Target, a GNAT family N-acetyltransferase from Streptomyces: MPLLDGVVEQDDPHELDLYLSNASPGNRFGTGLVAEADGQVIGFAAGAGIGLSLPGLQVSEEEIARRIALLDVIAVHPEHRRRGIGTVLRDAVLDHFRAAGHRLVMAKLAAGRPDLDPIYSRWGWTVGHTGAGLAVALGPDPVVLAEEPTTRVAWTALAPQVRVDPSMVPGALVVVGAFD

Starting design, a 70-residue minibinder: MSKFNEFSKEEIEEILDKLQDALEKYIEYIDERRKRRGEEPISEEERIKRLESLIELILEVLESGSGQII

Structure prediction before any mutation:
């Protein structure tokens, strides 16, 4: 049987027995998940509310972290790739973020990994251009998140009110609805 | 060739902090599950084997310079 075994009580090879790091007071909205098969770790995912301090904003750092999550890591061992394990890990991390109240999740994709774009697009995420970052409404003015020259931002909504508003700033696409 | 030098010190420390938290919770989860089944905690040898597999995966993440290795 070449199928991967999950670390679950029910022996479902695609149900991973995933471990959540809790959102304790000292560990804001974090999660760390492992996927196992046959007593071996075959995948890992980790993320948390985004750590962002923007002086002069009317939204606190803590409120930003409560609404916008960053998927820091999602990785699968080479021998186990393209068997749906990344999708299972993604689903589990997104479920955790959604339950914690996050409305938006983002990931940083390295410029040297163009192979990730079709994966994230197939997942229904929006993939931006290298170096551009993600513009998000935080009050009356947009803020650009994760503006790095060597990465692209992939993002998706976790709540139905999160959407792109092309009219907020002429010539720009701004994500609205992440904050009340 | 390792790409480890491409991460900033702050980025490496953040990754290691999240890894430490995940490793501790992972072992606790495994031991709690075995306790519910009336089993002993995993042996030190089994613990090391599982942690080595997790660390190997995370080193691949650091060497590639990408947190997205799927």
């Amino acid at each position: 049987m070449p199928l991967l075994d999950g670390v679950v009580e029910q022996d479902d090879p695609h149900e991973l027995d995933l471990y959540l790091s809790n959102a304790s007071p000292g560990n804001r909205f974090g999660t760390g998940l492992v996927a196992e098969a046959d007593g071996q770790v075959i995948g890992f995912a980790a993320g948390a509310g985004i750590g962002l301090s923007l002086p002069g904003l009317q939204v606190s750092e803590e409120e930003i972290a409560r609404r916008i999550a960053l998927l820091d890591v999602i990785a699968v061992h080479p021998e186990h790739r393209r068997r749906g394990i990344g999708t299972v890990l993604r689903d589990a991390v997104l479920d955790h973020f959604r339950a914690a109240g996050h409305r938006l999740v983002m990931a940083k994709l390295a410029a040297g990994r163009p192979d990730l774009d079709p994966i994230y697009s197939r997942w229904g995420w929006t993939v931006g251009h290298t170096g551009a970052g993600l513009a998000v409404a935080l009050g009356p003015d947009p803020v650009v998140l994760a503006e790095e020259p060597t990465t692209r931002v992939a993002w998706t909504a976790l709540a139905p009110q999160v959407r792109v508003d092309p009219s907020m700033v002429p010539g720009a696409l701004v994500v609205v609805g992440a904050f009340d | 060739m390792s790409k480890f030098n491409e991460f900033s010190k702050e980025e490496i420390e953040e990754i290691l902090d999240k890894l430490q938290d995940a490793l501790e919770k992972y072992i606790e989860y495994i031991d709690e599950r075995r306790k519910r089944r009336g089993e002993e905690p995993i042996s030190e040898e089994e613990r090391i084997k599982r942690l080595e597999s997790l660390i190997e995966l995370i080193l691949e993440v650091l060497e590639s310079g990408s947190g997205q290795i799927i």

The site lay across the target's strands, where V34, V41 and F44 formed a hydrophobic patch with E36 at its edge. The binder laid two helices over this surface, and its C-terminal tail made backbone hydrogen bonds with target I74 and V76 before reaching a helix bearing I119 and W123. All structures and changes in binding described here were predicted by computer, not observed in experiments. Mutations always refer to the binder, and each variant was compared with its parent, the best design up to that point.

The first variant, L57I, ranked about the same as the starting design and was not kept. In the binder's second helix, L57 had rested against target G43, F44, A75, V76 and H77. Isoleucine, which branches closer to the backbone, retained G43 and H77 and reached I42, but left the others. Binder E56 gained a hydrogen bond to target H77 while binder R33 lost its salt bridge to target D17, so gains and losses may have cancelled.

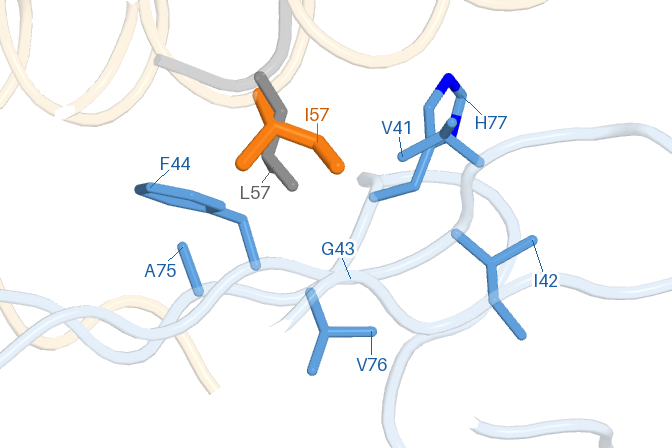
L57I beside target V41–F44 and A75–H77, with the old side chain in gray, the new one in orange and target residues in blue. These views use one predicted model apiece and draw its polar contacts as dashes; the text follows the consensus of the predictions, so the two can differ.

D21N+K25N+E39K+L57I also ranked level with the parent, which stayed in place. Of the binder residues replaced, D21 and E39 had made no lasting contact, whereas K25 had touched target S21 and L57 had lain on the strands. The variant could not be placed reliably on the target, so its contacts offered no explanation.

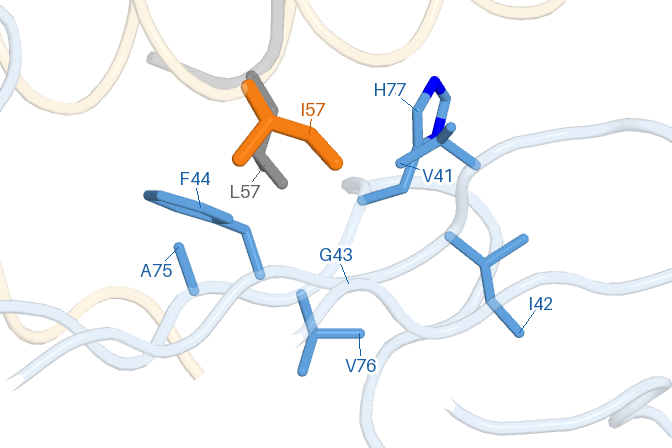
The L57I mutation with target V41–F44 and A75–H77.

A22M+L54F+E60F+G67K ranked far better and became the parent. In the first helix, A22 had made no stable contact, but the longer methionine reached target A23, G32, V34 and F44. In the second, F54 kept leucine's contacts with target V41 and F44, though not V34, and F60 exchanged a salt bridge with target R81 for packing against H77 and P78. In the tail, K67 preserved glycine's backbone bond to target I74 while adding contact with V73 and a salt bridge to D72. Fuller hydrophobic coverage and the new charge pair were plausible causes, but no single mutation could be credited.

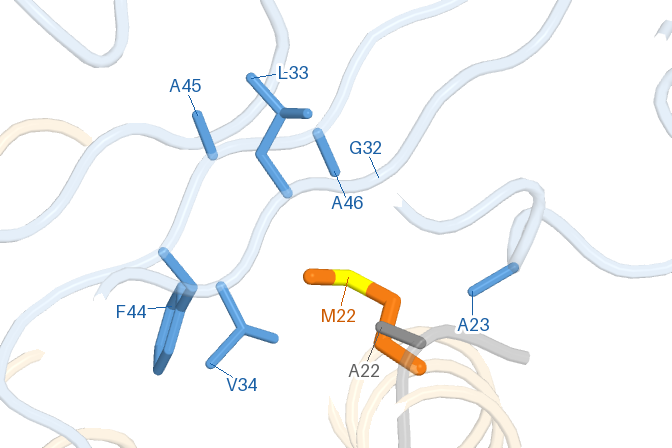
A22M with target A23, G32–V34 and F44–A46.

D21I left the ranking essentially unchanged and was set aside. Aspartate at this first-helix position touched target P25 in the parent, and isoleucine did the same. A hydrophobic side chain apparently found little more to cover there.

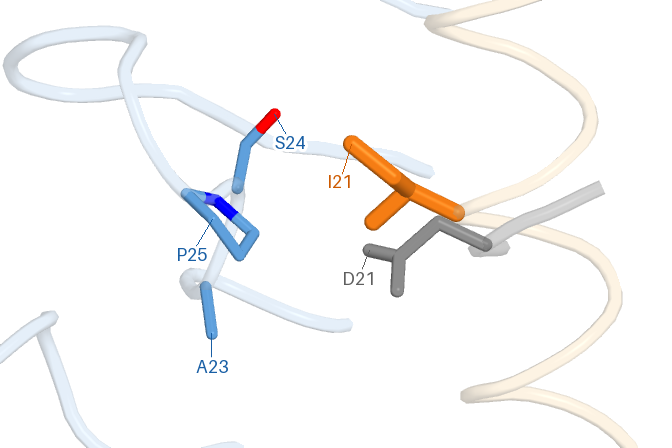
D21I beside target A23, S24 and P25.

L57I, made in the current parent, ranked better and was carried forward. This time isoleucine kept all of leucine's partners, target G43, F44, A75 and H77, and added V41 and I42. Binder Y26 also regained contact with target V41, and the tail rearranged its hydrogen bonds. The same mutation had made no difference in the starting design, which suggests that its value depended on how the surrounding residues seated the helix.

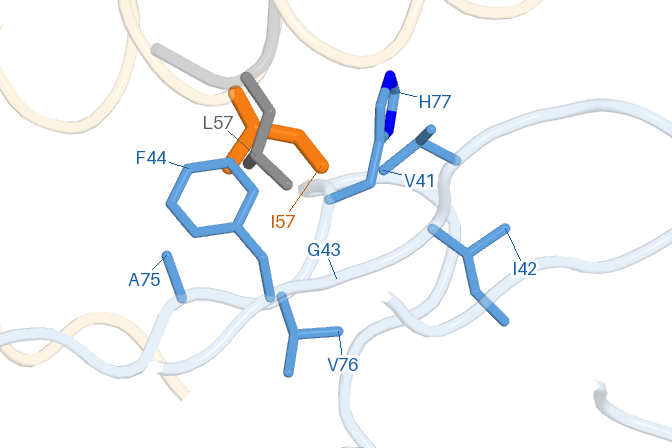
L57I against target V41–F44 and A75–H77.

With L19Q the ranking stayed about where it was, and the parent was retained. Leucine in the first helix had packed against target F44, and so did glutamine. Its methylene groups may have supplied enough of the same nonpolar contact.

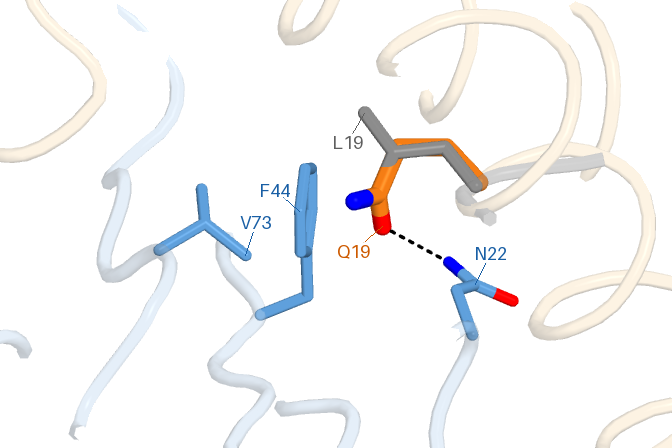
L19Q near target N22, F44 and V73.

L19E+I57T+F60L+Q68A ranked far worse and was discarded. No dependable pose emerged, leaving only the parent's contacts as a guide. Glutamate brought a charge to a position beside target F44, threonine shrank the hydrophobic side chain at 57, and leucine replaced the ring on target P78. Alanine removed a glutamine that had hydrogen-bonded to target Y120 and the backbone of L71 and D72. Several of these changes could have contributed.

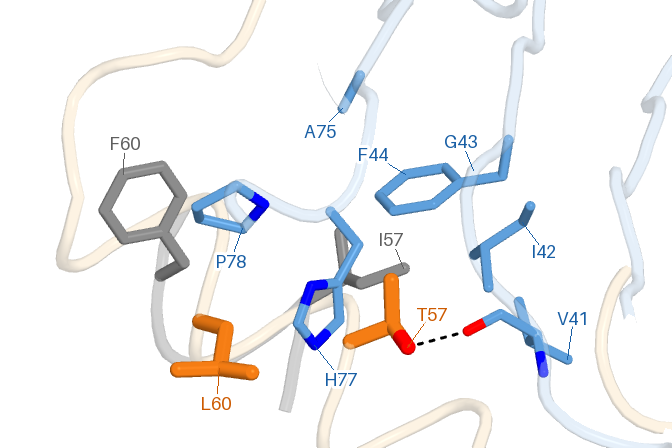
I57T and F60L with target V41–F44, A75, H77 and P78.

F4R+R36M+I57Q+I70T likewise fell far below the parent, with no trustworthy pose. Binder F4 and R36 had lacked steady partners. I57, however, had covered the strands, and I70 had nestled among target I74, V76, I119, Y120 and W123. Making both isoleucines polar was the likelier cause, since such surroundings generally offer little to compensate a polar group for leaving water.

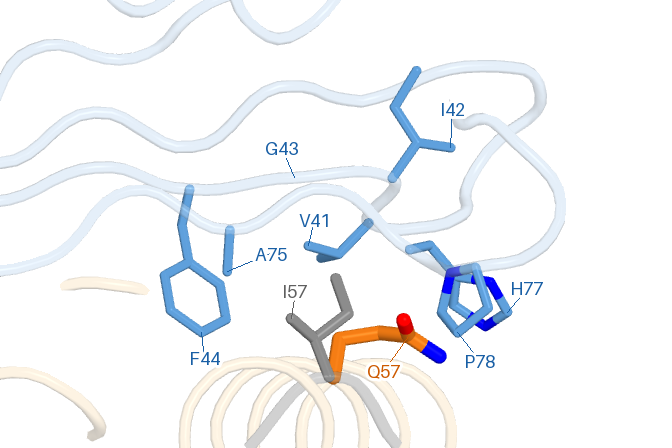
I57Q, with the variant laid onto the parent's pose, beside target V41–F44, A75, H77 and P78.

Y26T+R50N+I58M+I70E ranked far worse too, and its position on the target was uncertain. In the parent, Y26 had packed on target Y19, V34 and V41 and hydrogen-bonded to E36, while R50 formed a salt bridge with that same glutamate. The shorter replacements probably could not maintain this arrangement. Methionine altered a contact with target F44, and E70 introduced a charge where isoleucine had met hydrophobic residues. Their separate effects could not be distinguished.

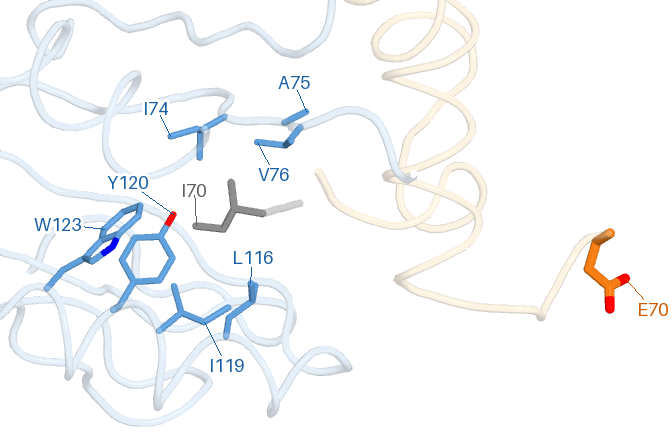
I70E, with the variant laid onto the parent's pose, among target I74–V76, L116, I119, Y120 and W123.

For K18R+Y26A+I57K+I69V the ranking was again far worse, and no convincing complex was predicted. Two mutations were conservative: arginine kept the charge with which K18 had paired with target D72, and valine could in principle keep I69's backbone bonds. Removing the Y26 ring and putting a charged lysine on the strands at 57 seemed more likely to have done the damage.

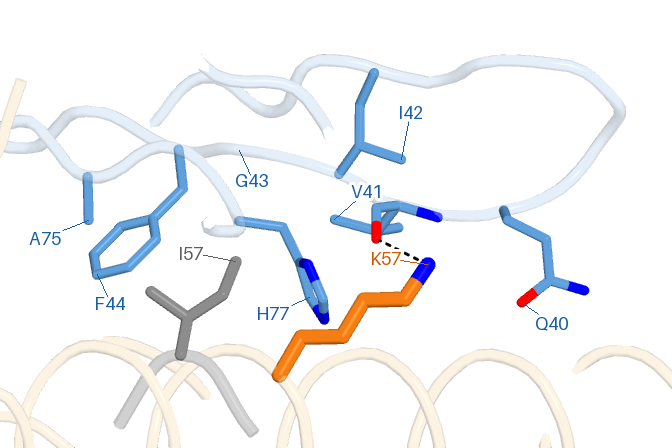
I57K with target Q40–F44, A75 and H77.

K18V+D21E+S64A+K67I ranked far worse than the parent. Binder K18 and K67 had both formed salt bridges with target D72, and both bridges disappeared. V18 only grazed target A46, although I67 still packed on V73 and bonded to the backbone of I74. Binder E21 traded contact with target P25 for a glancing approach to N22 and A23, and position 64 remained marginal. Binder Q68 also lost its bond to the backbone of target D72. The pattern suggested that this aspartate favored a positive partner, though neither lysine was tested alone.

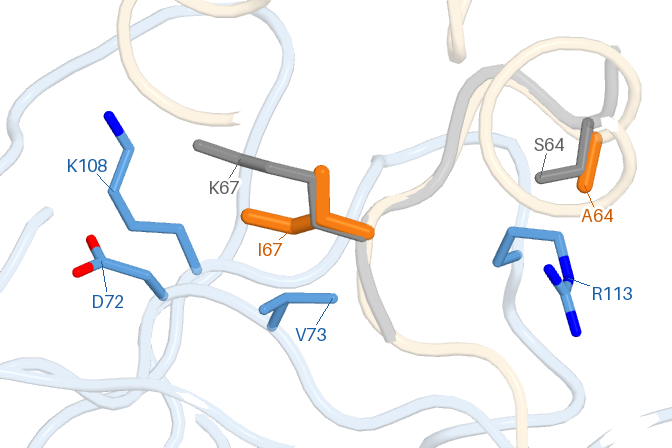
K67I and S64A near target D72, V73, K108 and R113.

Y29V made no appreciable difference to the ranking and was not adopted. Tyrosine in the first helix had packed on target V7 and Y19, whereas valine scarcely brushed S21. Those ring contacts evidently added little to predicted binding.

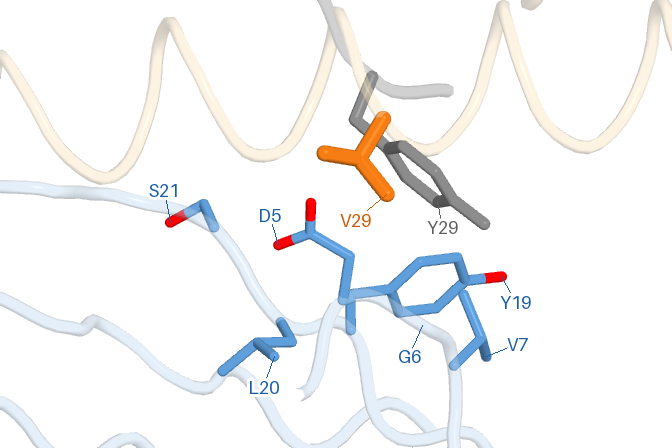
Y29V with target D5–V7 and Y19–S21.

S2D+L19I+R36Y+R50E ranked far worse. Binder position 2 stayed out of contact, I19 still packed on target F44, and Y36 picked up a contact with target M1. The sharpest change was in the second helix, where E50 replaced a salt bridge to target E36 with two negative charges close together. Neighboring K49 also lost its contacts with target D38 and G39. Repulsion was the most plausible explanation, although the charge reversal was not isolated.

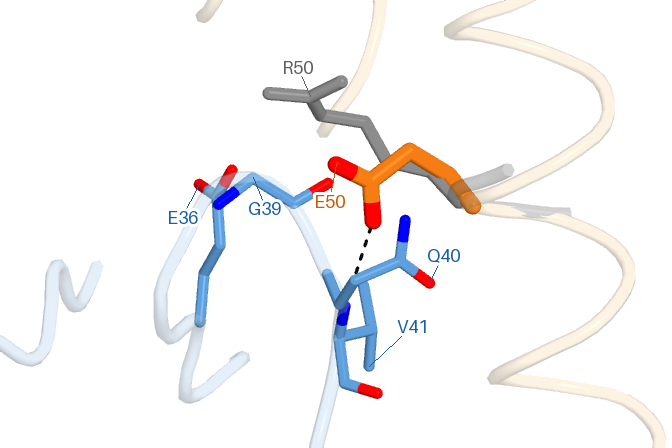
R50E beside target E36 and G39–V41.

F60L ranked on a par with the parent and was not kept. Leucine packed on target P78 as phenylalanine had, so an aromatic ring appeared unnecessary. This also made F60L an unlikely sole cause of the earlier drop with L19E+I57T+F60L+Q68A.

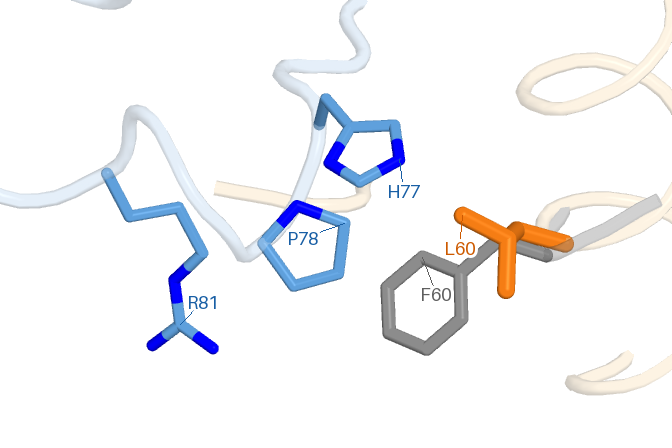
F60L near target H77, P78 and R81.

D21I+I30V+F60I+I69N ranked better and replaced the parent. Binder position 21 shifted from target P25 to Y19, while the smaller V30 gave up Y19 and only skimmed E36. I60 maintained the packing on target P78. In the tail, N69 preserved the backbone bonds to target I74 and V76 and the contact with A75, and added hydrogen bonds to R81 through both its backbone and its side chain. That polar pairing may have helped, but it was not tested separately; D21I alone had been neutral in an earlier parent.

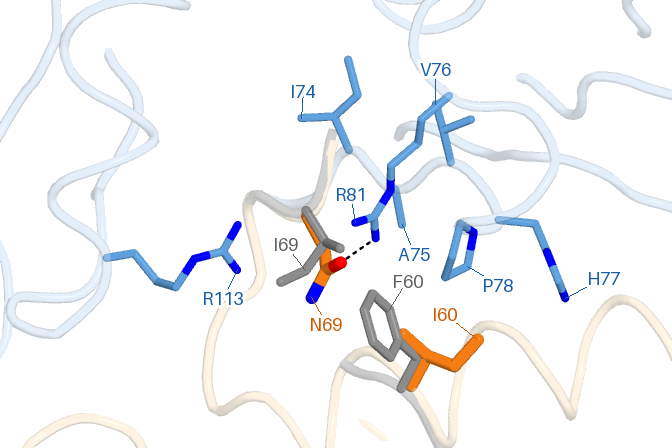
I69N and F60I with target I74–P78, R81 and R113.

This variant was the best design overall. It ranked far better than the start, had a confidently predicted interface, and carried D21I+A22M+I30V+L54F+L57I+E60I+G67K+I69N.

Final design: MSKFNEFSKEEIEEILDKLQIMLEKYIEYVDERRKRRGEEPISEEERIKRLESFIEIILIVLESGSKQNI

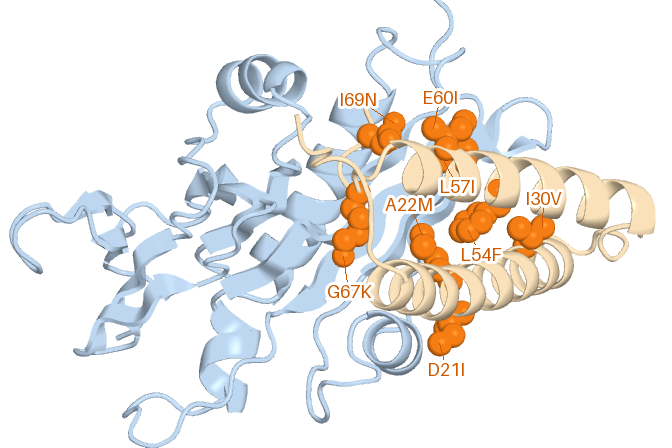
The final complex, with the target in pale blue, the binder in pale orange and side chains that differ from the start as orange spheres.

Taken together, the predictions favored hydrophobic coverage of the target's strands around V34, V41 and F44, supplied by binder M22, Y26, F54, I57 and I58. Isoleucine at 57 was the only single mutation to improve the ranking, and only once other mutations were in place. Along the tail, they favored backbone pairing with target I74 and V76, a glutamine at 68 bonding to the target backbone and Y120, and a hydrophobic residue at 70 against target I119 and W123. Around this core, the preferred partners were binder R50 and Y26 for target E36, a lysine at 67 for target D72, and possibly an asparagine at 69 for target R81. Binder positions 19, 21 and 29 tolerated the single changes tried, and position 60 accepted several hydrophobic side chains against target P78.

The predictions argued against polar or charged residues at binder positions 57 and 70, small residues at 26, an acid facing target E36, and leaving target D72 without a positive partner. Each warning came from variants with several mutations, so each remains an inference.